Engineer: The target is a DUF4307 domain-containing protein from Aeromicrobium.

Target sequence: MSNLESRYGRHKKPLPKWFWPVIAAIGVSLGVAWAAWSAASNDRPWQAEVYGYEVIDDNHTKVSLRVYRKEPIEVVCTVYAQAIDKVYVGEKEVVIPADAPDPTRVTTTIRTQYRAVTAEIRSCEVR

Starting nanobody, numbered sequentially: EVQLLESGGGLVQAGDSLRLSCAASGRTDDIDIQGWFRQAPGKEREFVAAIYVYSGRTYYADSVKGRFTISRDNAKNTVYLQMNSLKPEDTAIYYCAASTVYIEDDYDRASYYNYWGQGTQVTVSS

Co-folded model of the target and the binder:
Amino acid sequence: MSNLESRYGRHKKPLPKWFWPVIAAIGVSLGVAWAAWSAASNDRPWQAEVYGYEVIDDNHTKVSLRVYRKEPIEVVCTVYAQAIDKVYVGEKEVVIPADAPDPTRVTTTIRTQYRAVTAEIRSCEVR
Amino acid sequence: EVQLLESGGGLVQAGDSLRLSCAASGRTDDIDIQGWFRQAPGKEREFVAAIYVYSGRTYYADSVKGRFTISRDNAKNTVYLQMNSLKPEDTAIYYCAASTVYIEDDYDRASYYNYWGQGTQVTVSS
């Protein structure tokens, strides 16, 4: 007297060979999607760039910057000037008013200890 | 940091001239633009004139064009407003203002100016 039922329950279908690659691909895609969403959500509300500078004399350097904003926010940028020996010879805070047009084109003059050769933006922050 | 002191206001008759002065002190090398605003009783502060420190370029409100002249003495860090052919409508408190930035094509908004004087009264009688 044999019991055939005990052997029959072992014949479950194996998982497809591509099952684990598909799960991994889904997991990686969700991770990439989450990372992309997080990076887009962490975009700064401003962008700023220097579009020109002019050395007026040994103690004055004019810098021109363009500030983009997604909404009417007040932005404070710190600009600096460097001499040929890469020493910082001057810096200035500039305030870009919230009601200024977008993009805002701003020109300011940095007083320097001695002649500069370049000027750049150190940082900007929302105030 | 920057302190502005107005002087030269007073009472004059229509058609007269008056010269306002604004002396800047403190960190005056940071100033890129200076200007004048005025506020009549019951009205909002309005732009009058501005001058860019390093270029010397001047701007005027349409209501004062041809009558008022803004100038600057760089050695004294002093801005002047020569007001000619004064009208009773020019009666106001005149404020000196200064900014550490020059915003292109935008010189006439009070919010763009960082520093302000206490104001000087100009009264023009008819």

Analyst: All structures and binding outcomes here are computer predictions, with nothing measured.

Engineer: What does D29->F + T100->K do to the starting nanobody?

Analyst: Predicted affinity is about the same, so the parent stays. In CDR1, F29 still rests against the target's R111 but gives up the salt bridge. In CDR3, K100 keeps the backbone hydrogen bonds to target K92 and T108, packs on K92 and bonds to the backbone of E93. The gains and the loss may cancel.

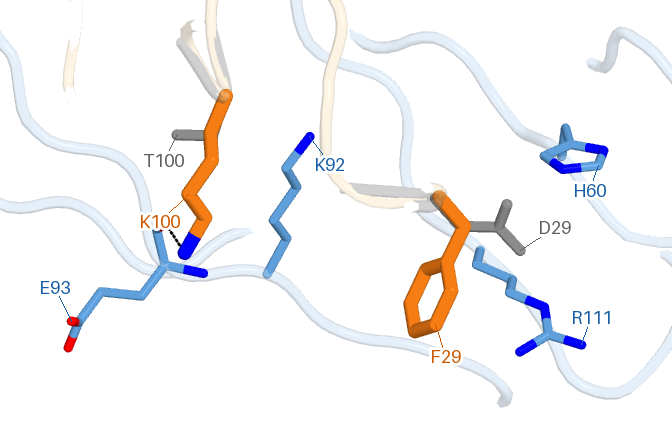
D29->F and T100->K near target K92, E93 and R111, with old side chains gray, new ones orange and target residues blue. Only one of the repeated predictions is pictured each time, with dashes for its possible hydrogen bonds; the text goes by what most predictions agree on, which may be fewer bonds.

Engineer: And Y102->D + E104->N, both in CDR3?

Analyst: This mutant scores far above the parent and replaces it. D102 pairs backbone to backbone with target T107 and packs against it, as the tyrosine does. N104 keeps the backbone pairing with target R105, trading the glutamate's salt bridge, packing and hydrogen bond to target Y51 for a bond to the R105 backbone. Shorter side chains may fit better along this target strand, but the contacts don't explain so large a gain, and neither change can take sole credit.

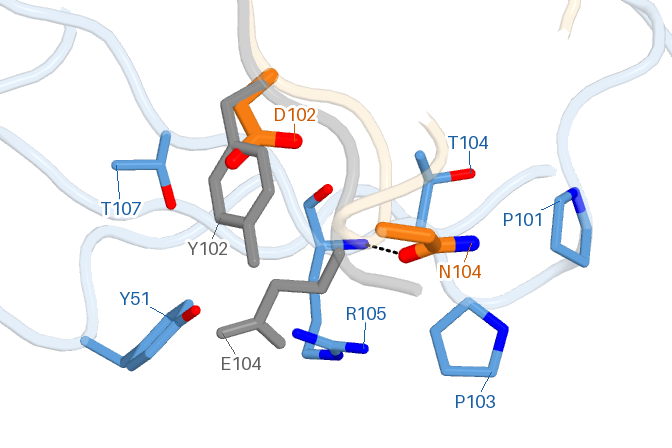
Y102->D and E104->N beside target Y51, R105 and T107.

Engineer: What about D102->Y + Y107->P?

Analyst: Predicted affinity is much lower. The restored tyrosine makes the same contacts with target T107, and binder position 107 has no stable contact either way. Aspartate may be preferred at 102, or proline may distort CDR3 by restricting its backbone.

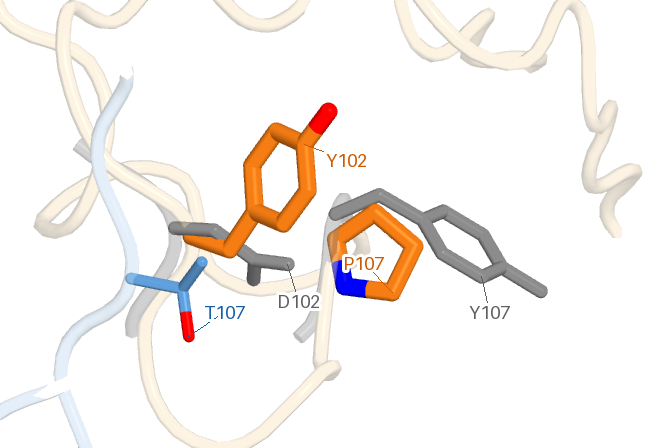
D102->Y and Y107->P, with target T107.

Engineer: How does D30->T + D105->W fare?

Analyst: It scores well below the parent. T30 keeps the backbone hydrogen bond to target K92 but no longer packs there, and W105 loses the aspartate's salt bridge to target R105. The binder's D29 also stops packing on target R111. Removing acids near basic target residues plausibly contributes.

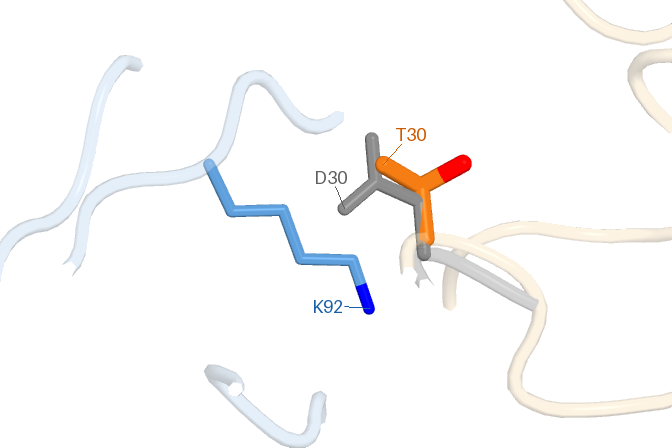
D30->T beside target K92.

Engineer: Suppose we take D32->I + N104->Q.

Analyst: Predicted affinity hardly moves, and the parent is kept. In CDR1, D32 forms a salt bridge with target K92 and hydrogen bonds with T108 and the T109 backbone, whereas isoleucine retains only the packing on T108. The longer Q104 preserves the bonds to target R105 and adds packing on P101, T104 and R105, which may compensate.

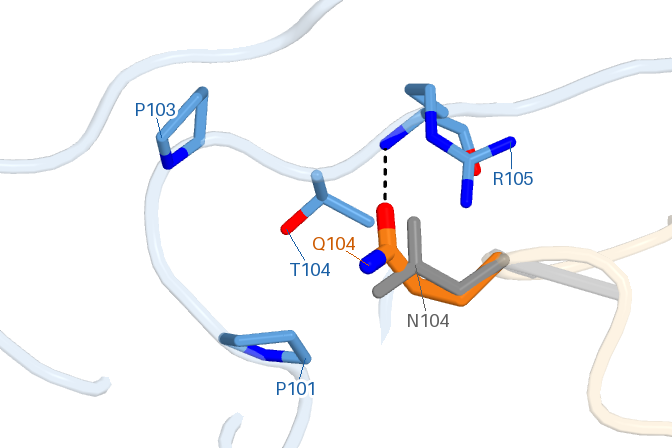
N104->Q among target P101, T104 and R105.

Engineer: And D32->Q + D102->N?

Analyst: The mutant falls far below the parent, with no reliable binding pose. Both acids become neutral amides, which rules out D32's salt bridge to target K92. Since I32 also lacks that bridge in a mutant that holds level, its loss is probably not the whole explanation.

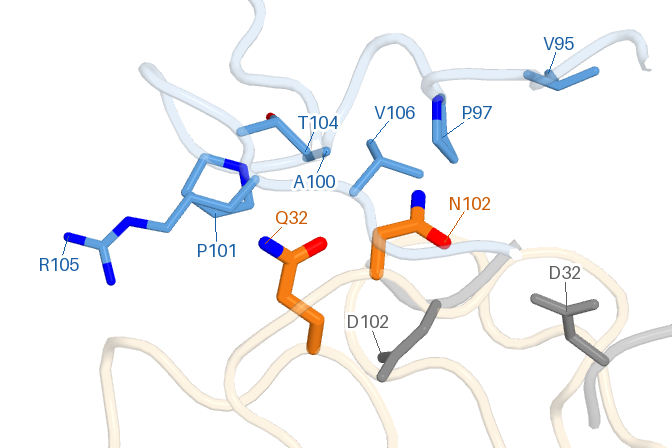
D32->Q and D102->N, with target P97, T104, R105 and V106.

Engineer: What happens with Y54->I + V101->Q?

Analyst: It scores level with the parent and is not adopted. In CDR2, I54 stays against target H60 but exchanges T109 for I56. In CDR3, Q101 preserves the valine's packing on target V94 and V106, while its amide can reach the V95 backbone for a new hydrogen bond. Either both changes are near neutral or they offset each other.

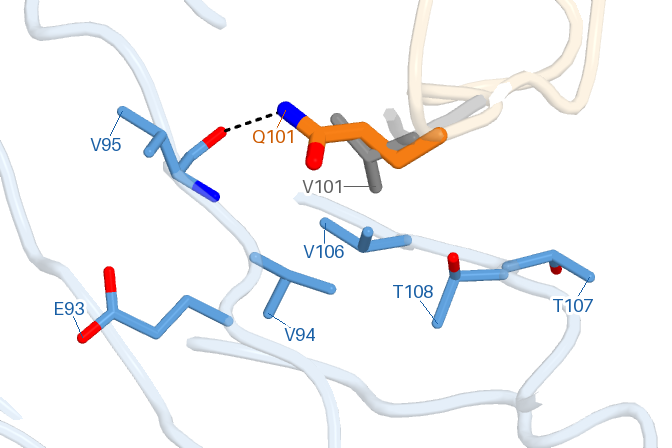
V101->Q near target V94, V95 and V106.

Engineer: How about Y54->S + D102->L?

Analyst: Predicted affinity is lower. Serine loses the tyrosine's packing on target H60 and T109, probably because it is too short. L102 keeps the contacts with target T107, so the visible loss is at 54, although removing the charge at 102 could also matter.

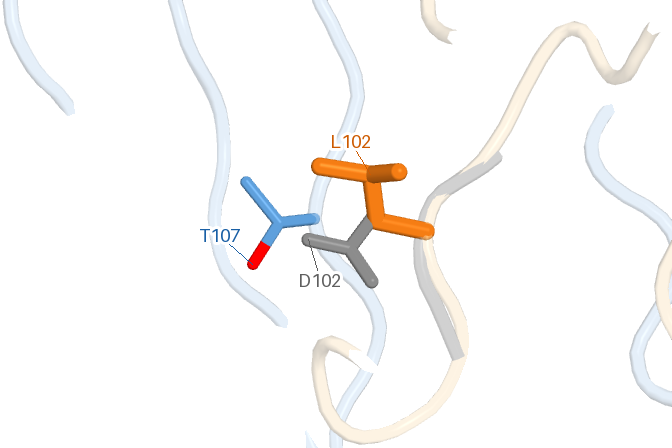
D102->L beside target T107.

Engineer: Where does Y54->T + Y112->D land?

Analyst: Far below the parent, and the model cannot place it with confidence. The parent's Y54 lies on target H60 and T109, and its Y112, in CDR3, on target P97 and A100. Both rings give way to small polar groups, and an aspartate at 112 might also be repelled by the target's nearby D99.

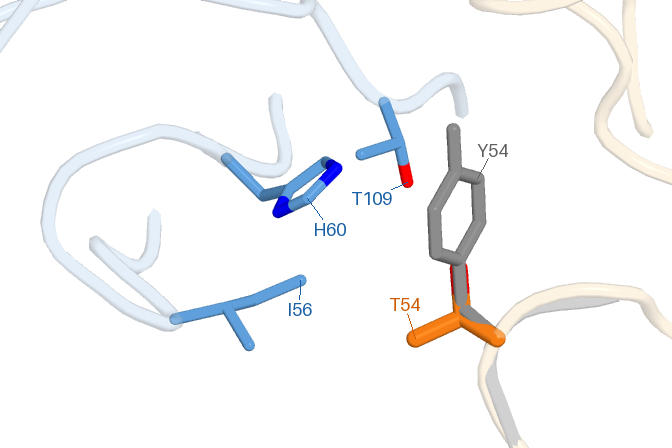
Y54->T overlaid on the parent's pose, with target I56, H60 and T109.

Engineer: What of R27->K + S111->N?

Analyst: Predicted affinity drops sharply. Neither arginine nor lysine at CDR1 position 27 makes a lasting target contact here. In CDR3, N111 keeps the serine's hydrogen bond to target D99 and adds packing. These contacts leave the drop unexplained.

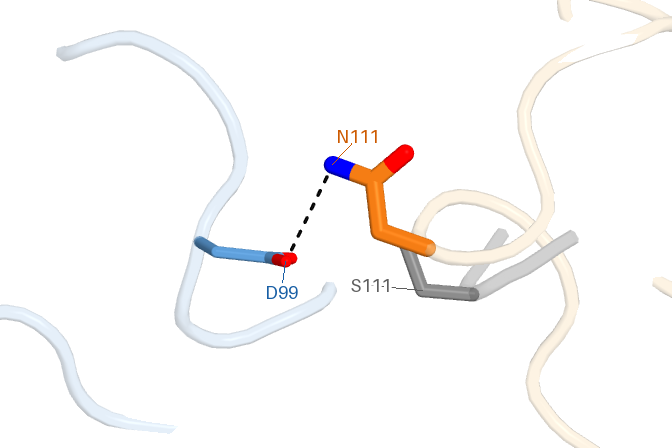
S111->N beside target D99.

Engineer: And T100->D + S111->K?

Analyst: This one roughly ties the parent, which stays. D100 keeps the backbone bonds to target K92 and T108, as threonine and lysine do. K111 replaces the hydrogen bond to target D99 with a salt bridge and packing. Elsewhere, binder D32 and Y54 gain contacts, while V101 loses target V106. The new charge pair comes with no net benefit.

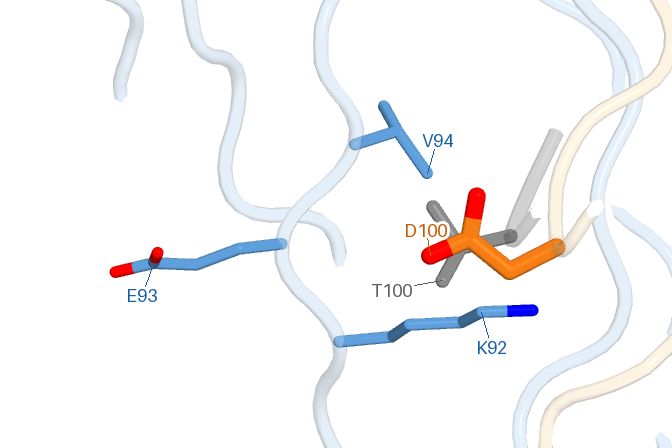
T100->D near target K92, E93 and V94.

Engineer: What does D30->G + Y54->K give?

Analyst: A score far below the parent's, without a dependable pose. Glycine has no side chain to pack on target K92 and may loosen CDR1. Lysine replaces the ring on target H60 and T109 with a positive charge, which may be unwelcome near the target's R111.

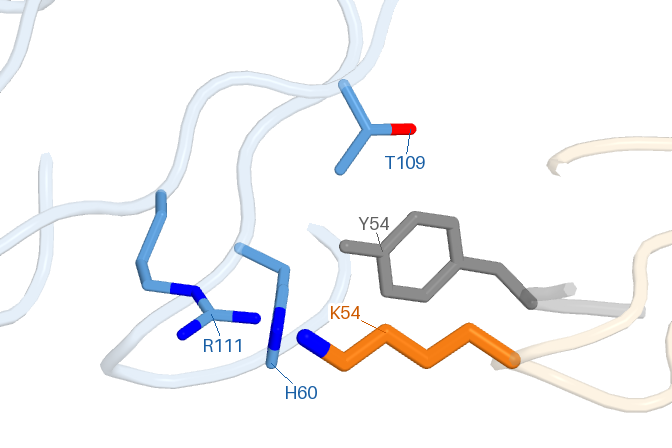
Y54->K near target H60, T109 and R111.

Engineer: How does V101->Q + N114->Q compare?

Analyst: Predicted affinity is higher, and this becomes the parent. Q101 packs on target V94, V95 and V106 and hydrogen bonds to the V95 backbone, so glutamine appears to suit both the greasy side chains and the polar backbone there. At CDR3 position 114, asparagine only grazes target V95 and glutamine makes no persistent contact. Q101 is the more visible gain, but it only ties when paired with I54, so its own share is uncertain.

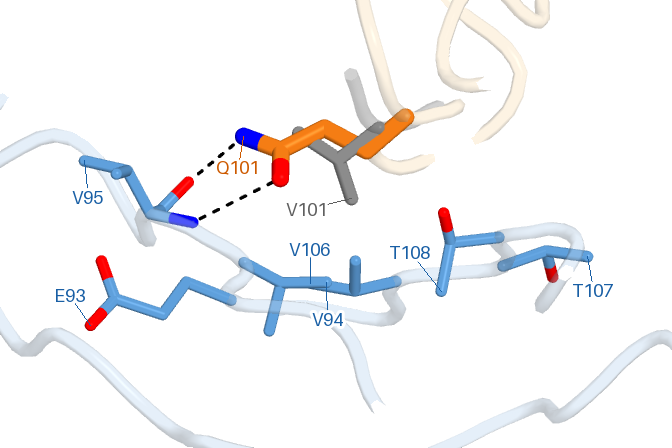
V101->Q among target V94, V95 and V106.

Engineer: On that parent, what about I103->T + R109->I?

Analyst: It scores much lower, and no convincing pose emerges. In CDR3, I103 packs on target P97 and V106, a nonpolar patch that the smaller, more polar threonine probably covers less well. Binder R109 has no regular target contact in this parent, though it might support the loop.

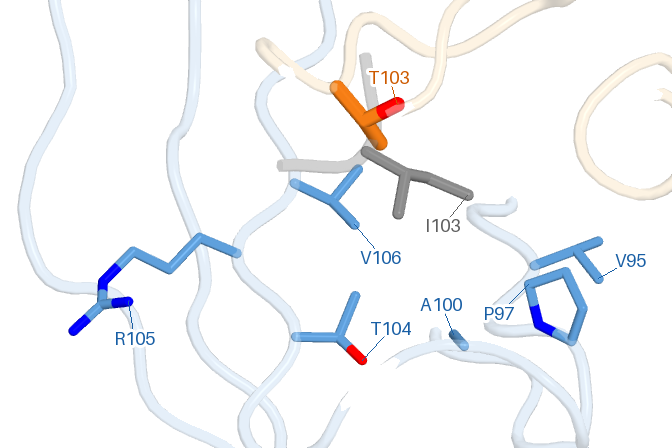
I103->T near target P97 and V106.

Engineer: And D32->L + Y112->F?

Analyst: Predicted affinity is far lower. F112 keeps the packing on target P97 and A100. L32 retains only packing on target T108, losing the salt bridge to K92 and the contacts with T109, along with the T108 hydrogen bond. Binder D30 also leaves target K92, and Y54 leaves H60. That suggests a disturbance around position 32, though the earlier I32 mutant argues against aspartate being indispensable.

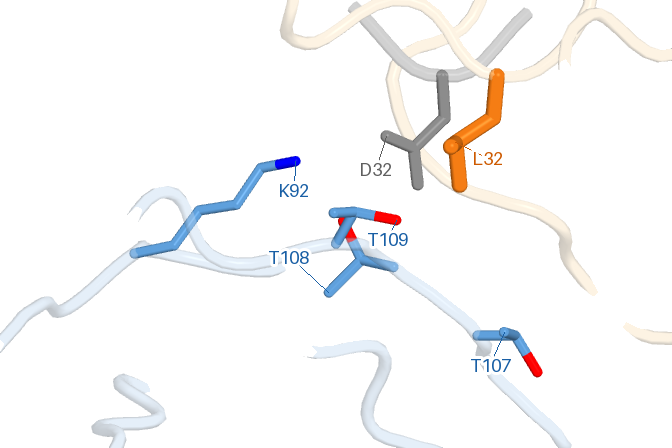
D32->L near target K92, T108 and T109.

Engineer: What comes of D102->Q + I103->D?

Analyst: The mutant scores far below the parent and has no trustworthy pose. Aspartate at 103 would put a charge against target P97 and V106, where shedding its water is likely costly. Glutamine also removes the acid beside target T107, and the two effects can't be separated.

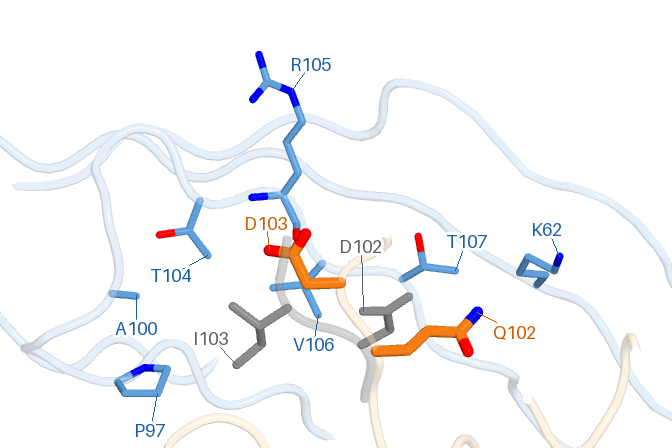
D102->Q and I103->D near target P97, V106 and T107.

Engineer: How does D32->Q + Q101->Y do?

Analyst: Predicted affinity is much lower, with the pose unresolved. Q32 cannot form the salt bridge to target K92, and tyrosine may be too bulky for glutamine's place among target V94, V95 and V106. Both Q32 mutants lose their pose, which casts suspicion on that change without isolating it.

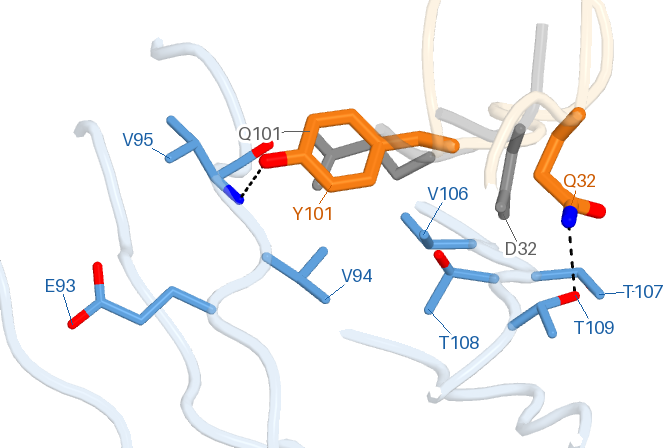
D32->Q and Q101->Y near target V94, V95, V106 and T108.

Engineer: And I103->K + R109->E?

Analyst: It scores far below the parent, again without a credible pose. Lysine brings a charge to the patch at target P97 and V106. Glutamate reverses the charge at binder position 109, which in the starting design pairs with target D99. Either could contribute.

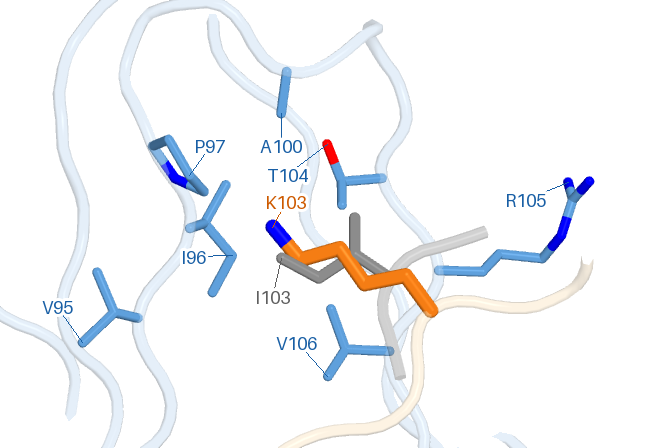
I103->K near target P97 and V106.

Engineer: Which design is best overall?

Analyst: The one carrying V101->Q + Y102->D + E104->N + N114->Q. Its predicted affinity is far higher than the starting nanobody's, and its modelled interface is confident.

Final sequence: EVQLLESGGGLVQAGDSLRLSCAASGRTDDIDIQGWFRQAPGKEREFVAAIYVYSGRTYYADSVKGRFTISRDNAKNTVYLQMNSLKPEDTAIYYCAASTQDINDDYDRASYYQYWGQGTQVTVSS

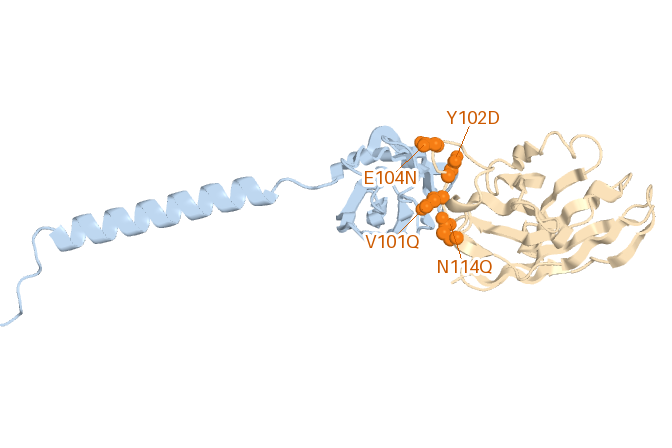
The final complex, with the target pale blue, the binder pale orange and side chains that differ from the start as orange spheres.

Engineer: So what does this target want from a binder?

Analyst: The predictions favor a CDR3 that pairs its backbone with the target strand at R105 and T107, with aspartate at binder position 102 and a neutral amide at 104. On either side of D102, they favor glutamine at 101, reaching the target's V95 backbone, and nonpolar isoleucine at 103, covering target P97 and V106. An aromatic ring at binder position 112 suits target P97 and A100, and S111 supplies a hydrogen bond to target D99. Position 100 binds mainly through its backbone and appears tolerant.

In CDR1, the predictions favor keeping D29, D30 and D32 facing target R111, K92, T108 and T109, although not every salt bridge seems essential. In CDR2, position 54 seems to need a sizeable hydrophobic side chain against target H60.

They disfavor polar or charged residues at binder position 103, small polar ones or lysine at 54, glutamine or leucine at 32, and giving up the aspartates at 30 and 102. Every mutant carries paired changes, so these single-position preferences remain inferences, and extra contacts alone do not guarantee higher predicted affinity.